# Replacements in an antibody Fv modelled against Chlamydia HPr

The target is the phosphocarrier protein HPr from Chlamydia.

Target sequence: MSGGNDSVLHRPVEAPLMEDGELSAVFTIRNSSGIHVRPAGTIVKLFEGEECEATLTYLGKTVNARSVMSILMLGASYNGEVAVHIKGPSASRVMQKLSEVFNSGFGEL

Starting Fv, numbered sequentially along each chain: VH: QVQLVQSGAEVKKPGASVKVSCKASGYTFTSYQIHWVRQAPGQGLEWMGYIYPKSGYIKYNEKFKGKATMTSDTSASTAYMELSSLRSDDTAVYYCARYGSNSFSSLGYWGQGTTVTVSS VL: DIVMTQSPSTLSASVGDRVTITCKASQSVATFLAWYQQKPGKAPKLLISDAFTLESGVPSRFSGSGSGTEFTLTISSLQPDDFATYFCQQGFLYPLTFGQGTKLEIK

Modelled complex:
């Protein structure tokens, strides 16, 4: 029994949106040119000013998500799957942005 | 209920500094960034940066690097912004703000603002 | 920096009117756009997050739409409490940036 006596009087517990987190997701590359310099630059920009550690994995090779050169070395191509791993307070925020960017093919559809 | 309560208005001379406080209550202070936004008289809003109290990590808007210094005191649930080498164009209302509960990109909770007036 | 441009800068309207305010971004911000209301001497108040999500306690006469580079705030039937300045803000990339504001005045 809470401070009120029925569920209508209870307000929902507010959950923080900014939390330390560790998230993973897999994205399909939807643009025909794959992860060339422009998409790689977009990924790096999404992490600027964000407190987190992040990696990309493609075909068993894992690289730092904050390095354009490292991302380009993946050679990630059209219809390929890129796994993203993010750890830190920004994880949920950046993962949401990455999802929208991957789904739009980095604006190259 | 989330509240951000700021320190009172300040009148300063050019060359001085000022430290604005933002006391948070109604949530876990260390779990959310504190953002700072300024508004010069009759002007729009300018984002200055944020501090994440849990880690002490700071992102400054490059425009305010060297002008603003952000800190926090987790034991007091209070964020601070110090403005140095004040000039007349630093006259503005300074707000602290926090992301809303359902948004990663929007400022849902705001302090009442602190007016800083710089005049000779 | 992503530049946010609002139109109109000033809008005169009467109670009961339907009004529309537009916000354009210099590059895509996806749906990471917020709308704020500000009254003189007060802090901004968040009305809409993520382009179209109404914040708790905000009247349903407020609505938002758009994605990418063009966004709209609509007030379907103005009330006396709605005369204020409105700002959009993008939250896609740092620095966070605001539109220059739209002052909504009573006619």
């Amino acid at each position: 029994m809470s401070g009120g006596n029925d569920s209508v009087l209870h307000r929902p517990v507010e959950a923080p949106l900014m939390e330390d987190g560790e998230l993973s997701a897999v994205f399909t590359i939807r643009n025909s040119s794959g992860i060339h310099v422009r998409p790689a630059g977009t990924i790096v920009k999404l992490f600027e000013g964000e407190e987190c550690e992040a990696t990309l994995t493609y075909l068993g090779k894992t690289v730092n998500a904050r390095s354009v050169m490292s991302i380009l070395m993946l050679g990630a191509s059209y219809n390929g799957e890129v796994a993203v791993h993010i750890k830190g307070p920004s994880a949920s925020r950046v993962m949401q942005k990455l999802s929208e960017v991957f789904n739009s093919g980095f604006g190259e559809l | 209920q989330v509240q951000l309560v700021q320190s009172g208005a300040e009148v300063k001379k050019p060359g001085a500094s000022v430290k604005v406080s933002c006391k948070a209550s109604g949530y876990t202070f260390t779990s959310y960034q504190i953002h700072w936004v300024r508004q010069a008289p009759g002007q729009g809003l300018e984002w200055m940066g944020y501090i994440y109290p849990k880690s002490g990590y700071i992102k400054y808007n490059e425009k305010f690097k060297g002008k603003a210094t952000m800190t926090s005191d987790t034991s007091a649930s209070t964020a601070y912004m110090e403005l140095s080498s004040l000039r007349s164009d630093d006259t503005a209302v300074y707000y602290c703000a926090r992301y809303g509960s359902n948004s990663f990109s929007s400022l849902g909770y705001w302090g009442q603002g602190t007016t800083v007036t710089v005049s000779s | 920096d992503i530049v946010m441009t609002q139109s109109p800068s000033t809008l005169s309207a009467s109670v009961g009117d339907r009004v529309t305010i537009t916000c354009k971004a210099s590059q895509s911000v996806a749906t990471f756009l917020a709308w704020y209301q500000q009254k003189p001497g007060k802090a901004p108040k968040l009305l809409i997050s993520d382009a179209f999500t109404l914040e708790s306690g905000v009247p349903s006469r407020f609505s938002g739409s758009g994605s990418g580079t063009e966004f709209t705030l609509t007030i379907s039937s103005l009330q006396p409490d709605d005369f204020a300045t409105y700002f959009c803000q993008q939250g896609f990339l740092y620095p966070l940036t605001f539109g220059q504001g739209t002052k909504l005045e009573i006619k």

All structures and outcomes described here are computational predictions, and none has been checked by experiment.

## 1. Heavy-chain Ser101

With proline in place of heavy-chain Ser101 in CDR-H3, computed binding goes up. Serine lies against target Glu14 and hydrogen-bonds to it, whereas proline only grazes target Pro12. The contacts do not explain the gain, although proline may stiffen the loop in a useful shape. This candidate becomes the template, the running best on which subsequent replacements are made.

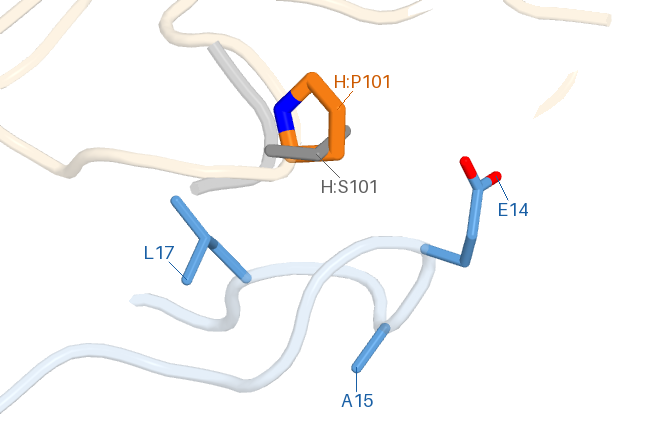
Proline (orange) in place of heavy-chain Ser101 (gray), with target Glu14, Ala15 and Leu17 in blue. In every panel, a dashed line is a polar contact in that particular model; some don't hold up in repeat predictions, and the text doesn't count them.

## 2. Heavy-chain Ser103 and light-chain Phe92

Asparagine in place of heavy-chain Ser103, with valine in place of light-chain Phe92, is expected to hurt greatly. Ser103 has no stable target contact, but Phe92 in CDR-L3 rests against target Leu46 and Val101 while its backbone hydrogen-bonds to target Lys97. The candidate cannot be placed reliably. Valine may be too short for this hydrophobic patch, though its effect is not isolated.

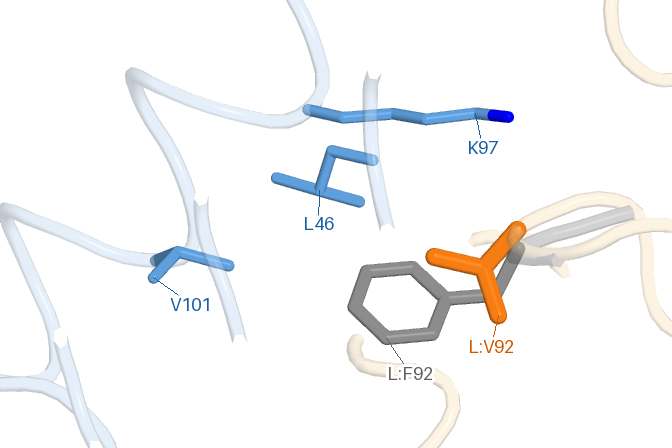
Valine in place of light-chain Phe92, overlaid on the template's pose, with target Leu46, Lys97 and Val101.

## 3. Light-chain Tyr94

Arginine in place of light-chain Tyr94 comes out far behind in the prediction. This CDR-L3 tyrosine covers target Gly49 and Glu50 and hydrogen-bonds to target Arg93. No dependable binding arrangement emerges with arginine, plausibly because it removes the ring and brings a positive charge near Arg93.

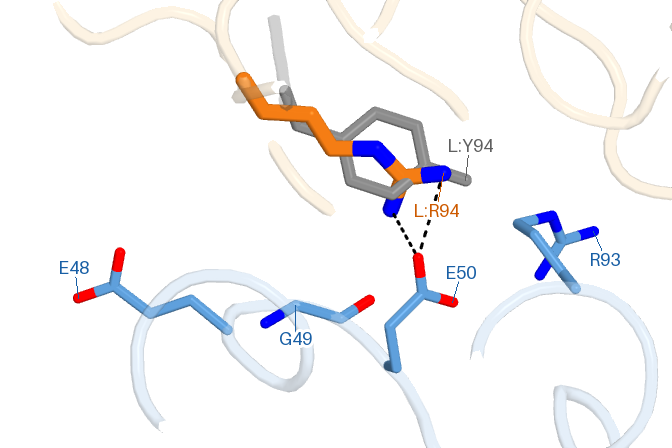
Arginine in place of light-chain Tyr94, with target Gly49, Glu50 and Arg93.

## 4. Heavy-chain Phe104 and light-chain Tyr94

With tyrosine in place of heavy-chain Phe104 and aspartate in place of light-chain Tyr94, computed binding drops sharply. In the template, Phe104 of CDR-H3 meets target Leu17, Ser92 and Arg93. The candidate's placement is uncertain. Aspartate could in principle pair with Arg93, so losing the Tyr94 ring may matter more than charge, but the added hydroxyl at position 104 could also contribute.

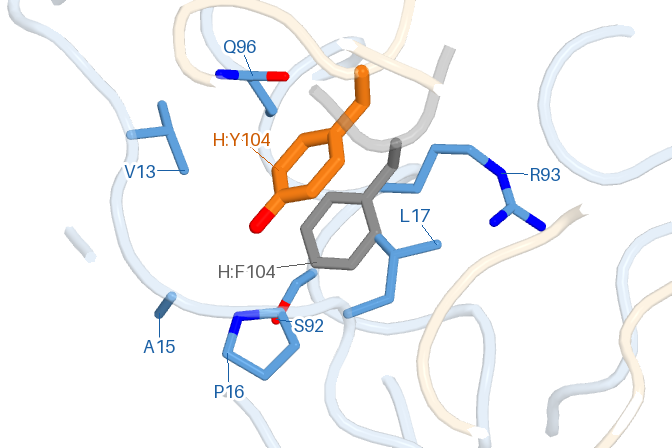
Tyrosine in place of heavy-chain Phe104, with target Leu17, Ser92, Arg93 and Gln96.

## 5. Heavy-chain Tyr32 and light-chain Phe32

Valine in place of heavy-chain Tyr32 and threonine in place of light-chain Phe32 leave this candidate far behind in the prediction. In CDR-H1, valine sits against target Leu17, which tyrosine only brushes. In CDR-L1, phenylalanine spans target Gln96, Lys97 and Glu100, while threonine scarcely reaches Glu100. The Fv shifts, and new heavy-chain contacts with target Met18 apparently fail to make up for the lost helix coverage.

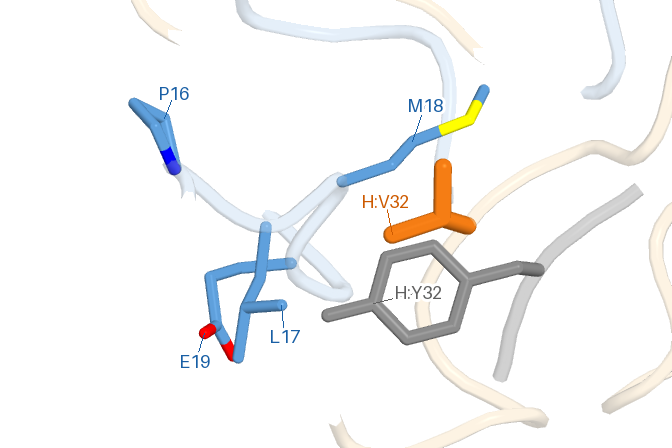
Valine in place of heavy-chain Tyr32, with target Pro16, Leu17 and Met18.

## 6. Heavy-chain Gln33 and Tyr99

On the heavy chain, lysine in place of Gln33 and tryptophan in place of Tyr99 are expected to hurt severely. Gln33 lightly touches target Arg93, and Tyr99 leans on target Leu17. The candidate has no trustworthy modelled position. Repulsion between lysine and Arg93, or crowding by the larger ring, could be responsible.

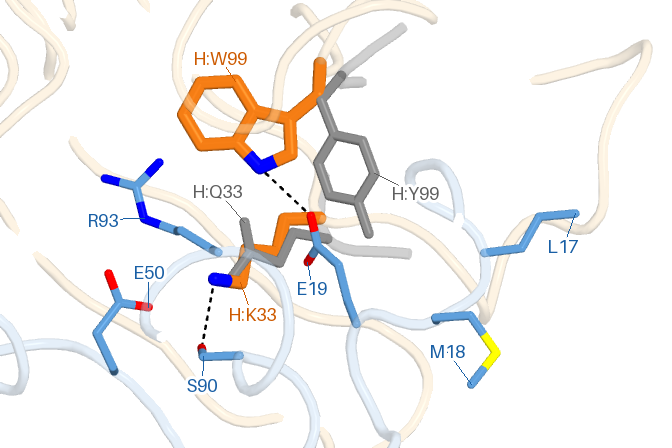
Lysine and tryptophan in place of heavy-chain Gln33 and Tyr99, with target Leu17, Glu50 and Arg93.

## 7. Heavy-chain Tyr57 and Asn102

Arginine in place of heavy-chain Tyr57, with valine in place of heavy-chain Asn102, sends computed binding steeply down. Tyr57 in CDR-H2 lies against target Glu51, and Asn102 skims target Pro12 and Val13. Although arginine might seem a natural partner for Glu51, no reliable complex forms in the model. A flat ring may suit this surface better, but the two effects cannot be separated.

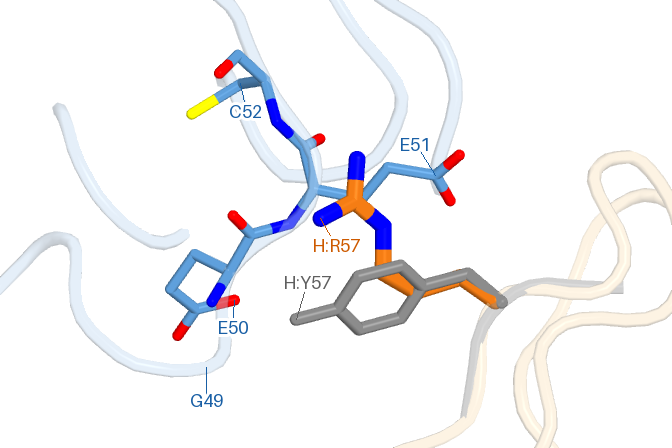
Arginine in place of heavy-chain Tyr57, overlaid on the template's pose, with target Gly49, Glu50 and Glu51.

## 8. Light-chain Ala30 and Glu55

On the light chain, phenylalanine in place of Ala30 and glutamine in place of Glu55 come out ahead in the prediction. Alanine in CDR-L1 hardly reaches target Glu100, whereas phenylalanine settles against target Val101, Ser104 and Phe106. Light-chain Phe92 gains contact with target Thr42, and light-chain Phe32 loses target Gln96. Position 55 has no persistent contact in either form, so covering the largely hydrophobic patch is the likelier cause. Both replacements enter the template.

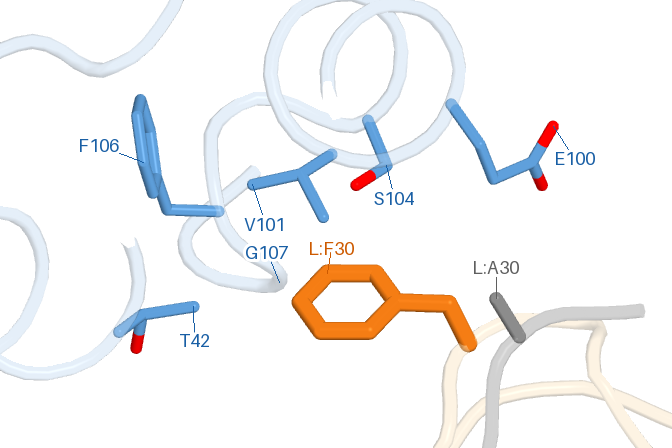
Phenylalanine in place of light-chain Ala30, with target Glu100, Val101, Ser104 and Phe106.

## 9. Heavy-chain Tyr57 and Phe104

Phenylalanine in place of heavy-chain Tyr57, together with serine in place of heavy-chain Phe104, is expected to help. Either ring at 57 covers target Gly49 and Glu51, suggesting that the hydroxyl is dispensable. Serine gives up packing against target Ala15, Ser92 and Arg93 but keeps the backbone hydrogen bond to Arg93. These contacts offer no clear reason for the gain. The template takes on both replacements.

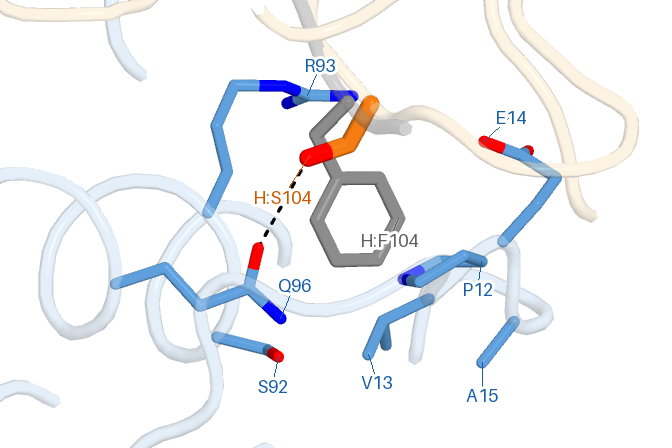
Serine in place of heavy-chain Phe104, with target Ala15, Ser92 and Arg93.

## 10. Heavy-chain Ser31 and Tyr52

With isoleucine in place of heavy-chain Ser31 and aspartate in place of heavy-chain Tyr52, computed binding falls a long way. Both original residues hydrogen-bond to the backbone of target Leu17, Ser31 through its own backbone. Ser31 also touches target Pro16, and Tyr52 fits against target Leu17 and Pro89. The candidate's pose is unresolved. A short, charged aspartate is probably a poor substitute for that ring, though isoleucine may also interfere.

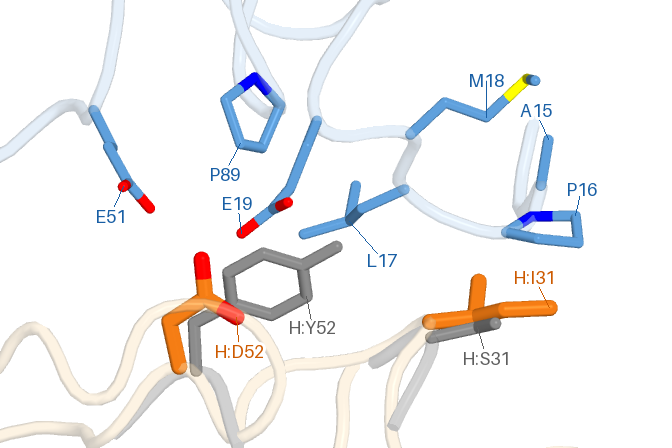
Isoleucine and aspartate in place of heavy-chain Ser31 and Tyr52, overlaid on the template's pose, with target Pro16, Leu17 and Pro89.

## 11. Light-chain Phe30 and Phe92

The candidate with isoleucine in place of light-chain Phe30 and aspartate in place of light-chain Phe92 lands far behind in the prediction. The two rings cover target Thr42, Leu46, Val101, Ser104 and Phe106. Without them the Fv adopts a different pose, in which isoleucine grazes target Leu46. Aspartate forms a salt bridge with target Lys97 and backbone hydrogen bonds to target Arg93 and Lys97. These polar links seem unable to replace the hydrophobic burial.

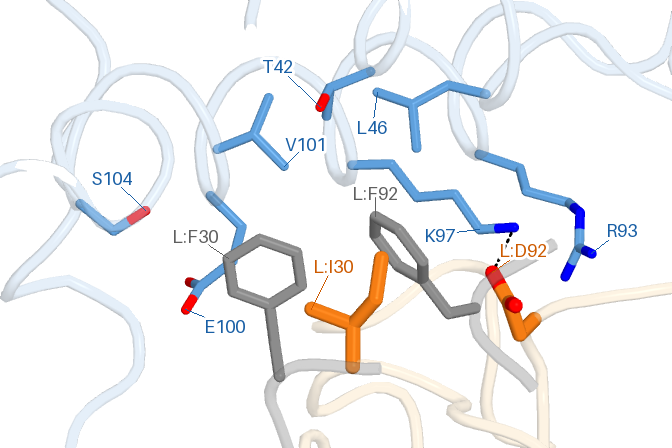
Isoleucine and aspartate in place of light-chain Phe30 and Phe92, with target Leu46, Arg93, Lys97 and Val101.

## 12. Light-chain Leu93

Lysine in place of light-chain Leu93 is expected to hurt badly. Leucine in CDR-L3 nestles against target Lys45 and Leu46, while lysine instead forms a salt bridge with target Glu48. The Fv shifts, gaining light-chain contacts but losing CDR-H1 contacts with target Glu14 and Leu17. Nonpolar packing here may therefore help to position both chains.

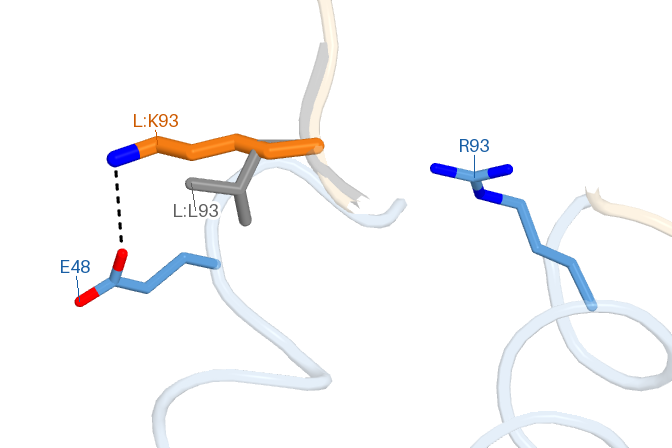
Lysine in place of light-chain Leu93, with the template overlaid on the new pose, beside target Glu48 and Arg93.

## 13. Heavy-chain Phe57 and Ser104

With tyrosine in place of heavy-chain Phe57 and tryptophan in place of heavy-chain Ser104, computed binding goes down. Position 57 keeps its partners. Tryptophan presses against target Arg11, Ser92 and Arg93 but lacks the backbone hydrogen bond to Arg93, and heavy-chain Ser31 and Gln33 lose their hold on target Leu17. The added bulk may disturb neighbouring contacts, although tyrosine could share the cost.

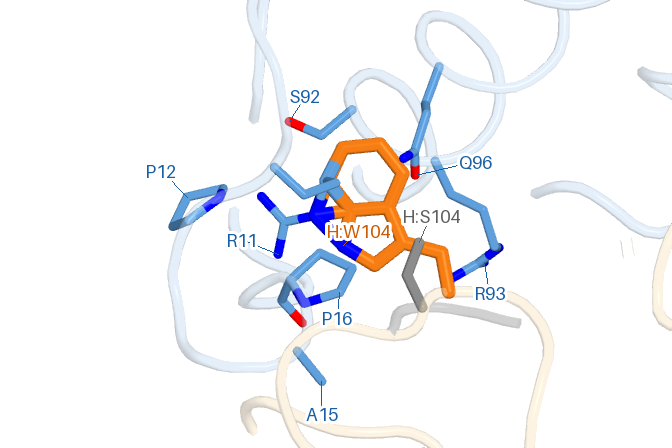
Tryptophan in place of heavy-chain Ser104, with target Arg11, Ser92 and Arg93.

## 14. Heavy-chain Gln33 and Gly100

Arginine in place of heavy-chain Gln33 and leucine in place of heavy-chain Gly100 come out far behind in the prediction. Arginine trades contact with target Leu17 for salt bridges to target Glu19 and Glu50 and a hydrogen bond to target Ser90, but sits near the like-charged target Arg93. Leucine loses glycine's faint contact with target Glu14. The Fv moves, and heavy-chain Ser31 and Tyr32 lose contacts. Charge repulsion and the loss of glycine's flexibility are both plausible causes.

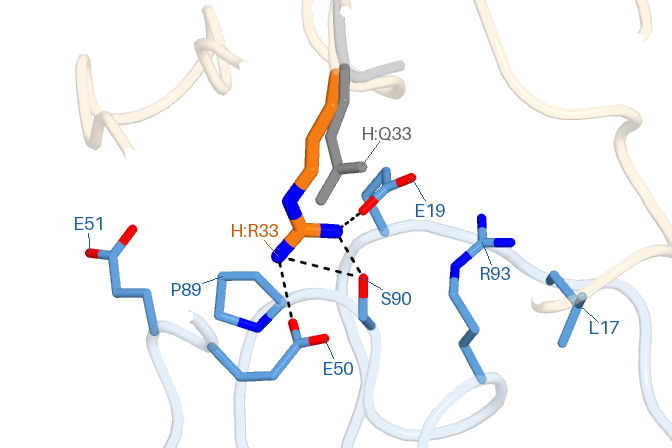
Arginine in place of heavy-chain Gln33, with target Glu19, Glu50, Ser90 and Arg93.

## 15. Light-chain Phe30

Leucine in place of light-chain Phe30 lowers computed binding. It meets target Glu100 and Val101 but, unlike the ring, does not engage target Ser104 or Phe106. Light-chain Phe92 also loses target Thr42. This single replacement suggests that the patch rewards an aromatic ring's size and shape beyond hydrophobicity alone.

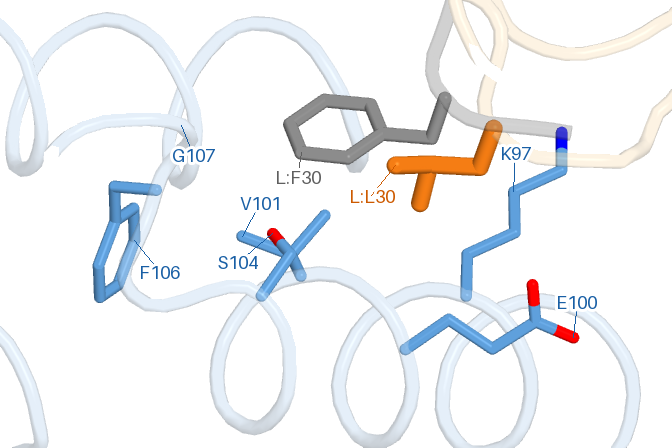
Leucine in place of light-chain Phe30, with target Glu100, Val101, Ser104 and Phe106.

## 16. Heavy-chain Tyr50 and Pro101

Phenylalanine in place of heavy-chain Tyr50, with serine in place of heavy-chain Pro101, is expected to hurt. Lacking the hydroxyl, position 50 loses its hydrogen bond to the backbone of target Gly49. Position 101 remains marginal, brushing target Leu17 instead of Glu14, and a shift in pose costs CDR-H1 contacts. Since serine already trails proline in the first comparison, the missing hydrogen bond may be only part of the explanation.

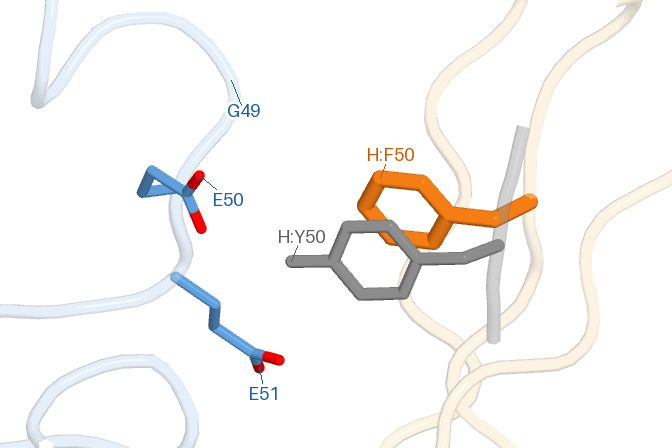
Phenylalanine in place of heavy-chain Tyr50, with target Gly49, Glu50 and Glu51.

## 17. Heavy-chain Gln33 and light-chain Leu93

With phenylalanine in place of heavy-chain Gln33 and serine in place of light-chain Leu93, computed binding goes down sharply. Position 33 moves from target Leu17 to Met18, and serine keeps target Lys45 but loses Leu46. Despite some new contacts elsewhere, heavy-chain Ser31 and Tyr52 each lose an interaction with Leu17. Poorer fit around either target leucine could account for the decline.

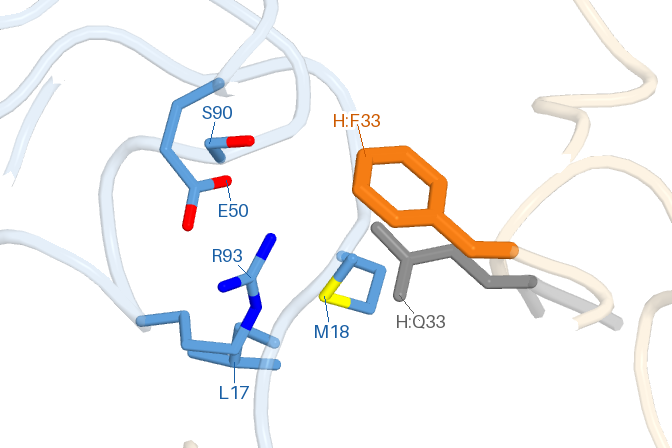
Phenylalanine in place of heavy-chain Gln33, with target Leu17, Met18 and Arg93.

## 18. Light-chain Thr31 and Tyr94

Proline in place of light-chain Thr31 and histidine in place of light-chain Tyr94 put this candidate far behind in the prediction. Thr31 hydrogen-bonds to target Glu100, and Tyr94 lies over target Gly49 and Glu50. The model finds no convincing placement. Proline cannot donate that hydrogen bond, and histidine may cover the target loop less well, so either could contribute.

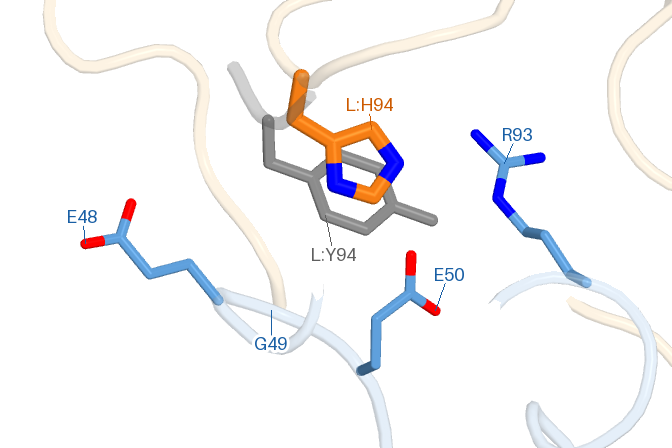
Histidine in place of light-chain Tyr94, with target Gly49, Glu50 and Arg93.

## The final design

Candidate 9 is the best overall and comes out far ahead of the starting Fv in the prediction. It carries heavy-chain Phe57, Pro101 and Ser104 with light-chain Phe30 and Gln55, and its interface is modelled with confidence.

Final sequence: VH: QVQLVQSGAEVKKPGASVKVSCKASGYTFTSYQIHWVRQAPGQGLEWMGYIYPKSGFIKYNEKFKGKATMTSDTSASTAYMELSSLRSDDTAVYYCARYGPNSSSSLGYWGQGTTVTVSS VL: DIVMTQSPSTLSASVGDRVTITCKASQSVFTFLAWYQQKPGKAPKLLISDAFTLQSGVPSRFSGSGSGTEFTLTISSLQPDDFATYFCQQGFLYPLTFGQGTKLEIK

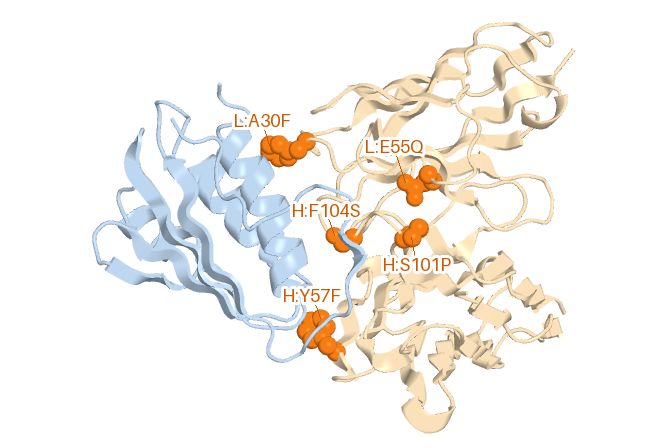
The final complex, with the target pale blue, the Fv pale orange and the side chains that differ from the start as orange spheres.

## What this target wants from a binder

On the light chain, the predictions favor broad nonpolar coverage: phenylalanines at 30 and 92 around target Val101, Phe32 along target Lys97 and Glu100, Leu93 against target Leu46, and Tyr94 over target Gly49 and Glu50. Single replacements support positions 30, 93 and 94, while the others rest on paired changes.

On the heavy chain, they favor proline at 101 and, less directly, a small residue at 104, glutamine at 33 and an aromatic ring at 57. Tyrosines at 50 and 52 supply hydrogen bonds to the target backbone, and preserving the CDR-H1 contacts along target Glu14 to Leu17 appears important.

The predictions disfavor shrinking the light-chain rings or exchanging packing residues for charged ones, particularly positive charges near target Arg93. Even candidates that gain salt bridges fall far behind in computed binding when the surrounding fit is disturbed.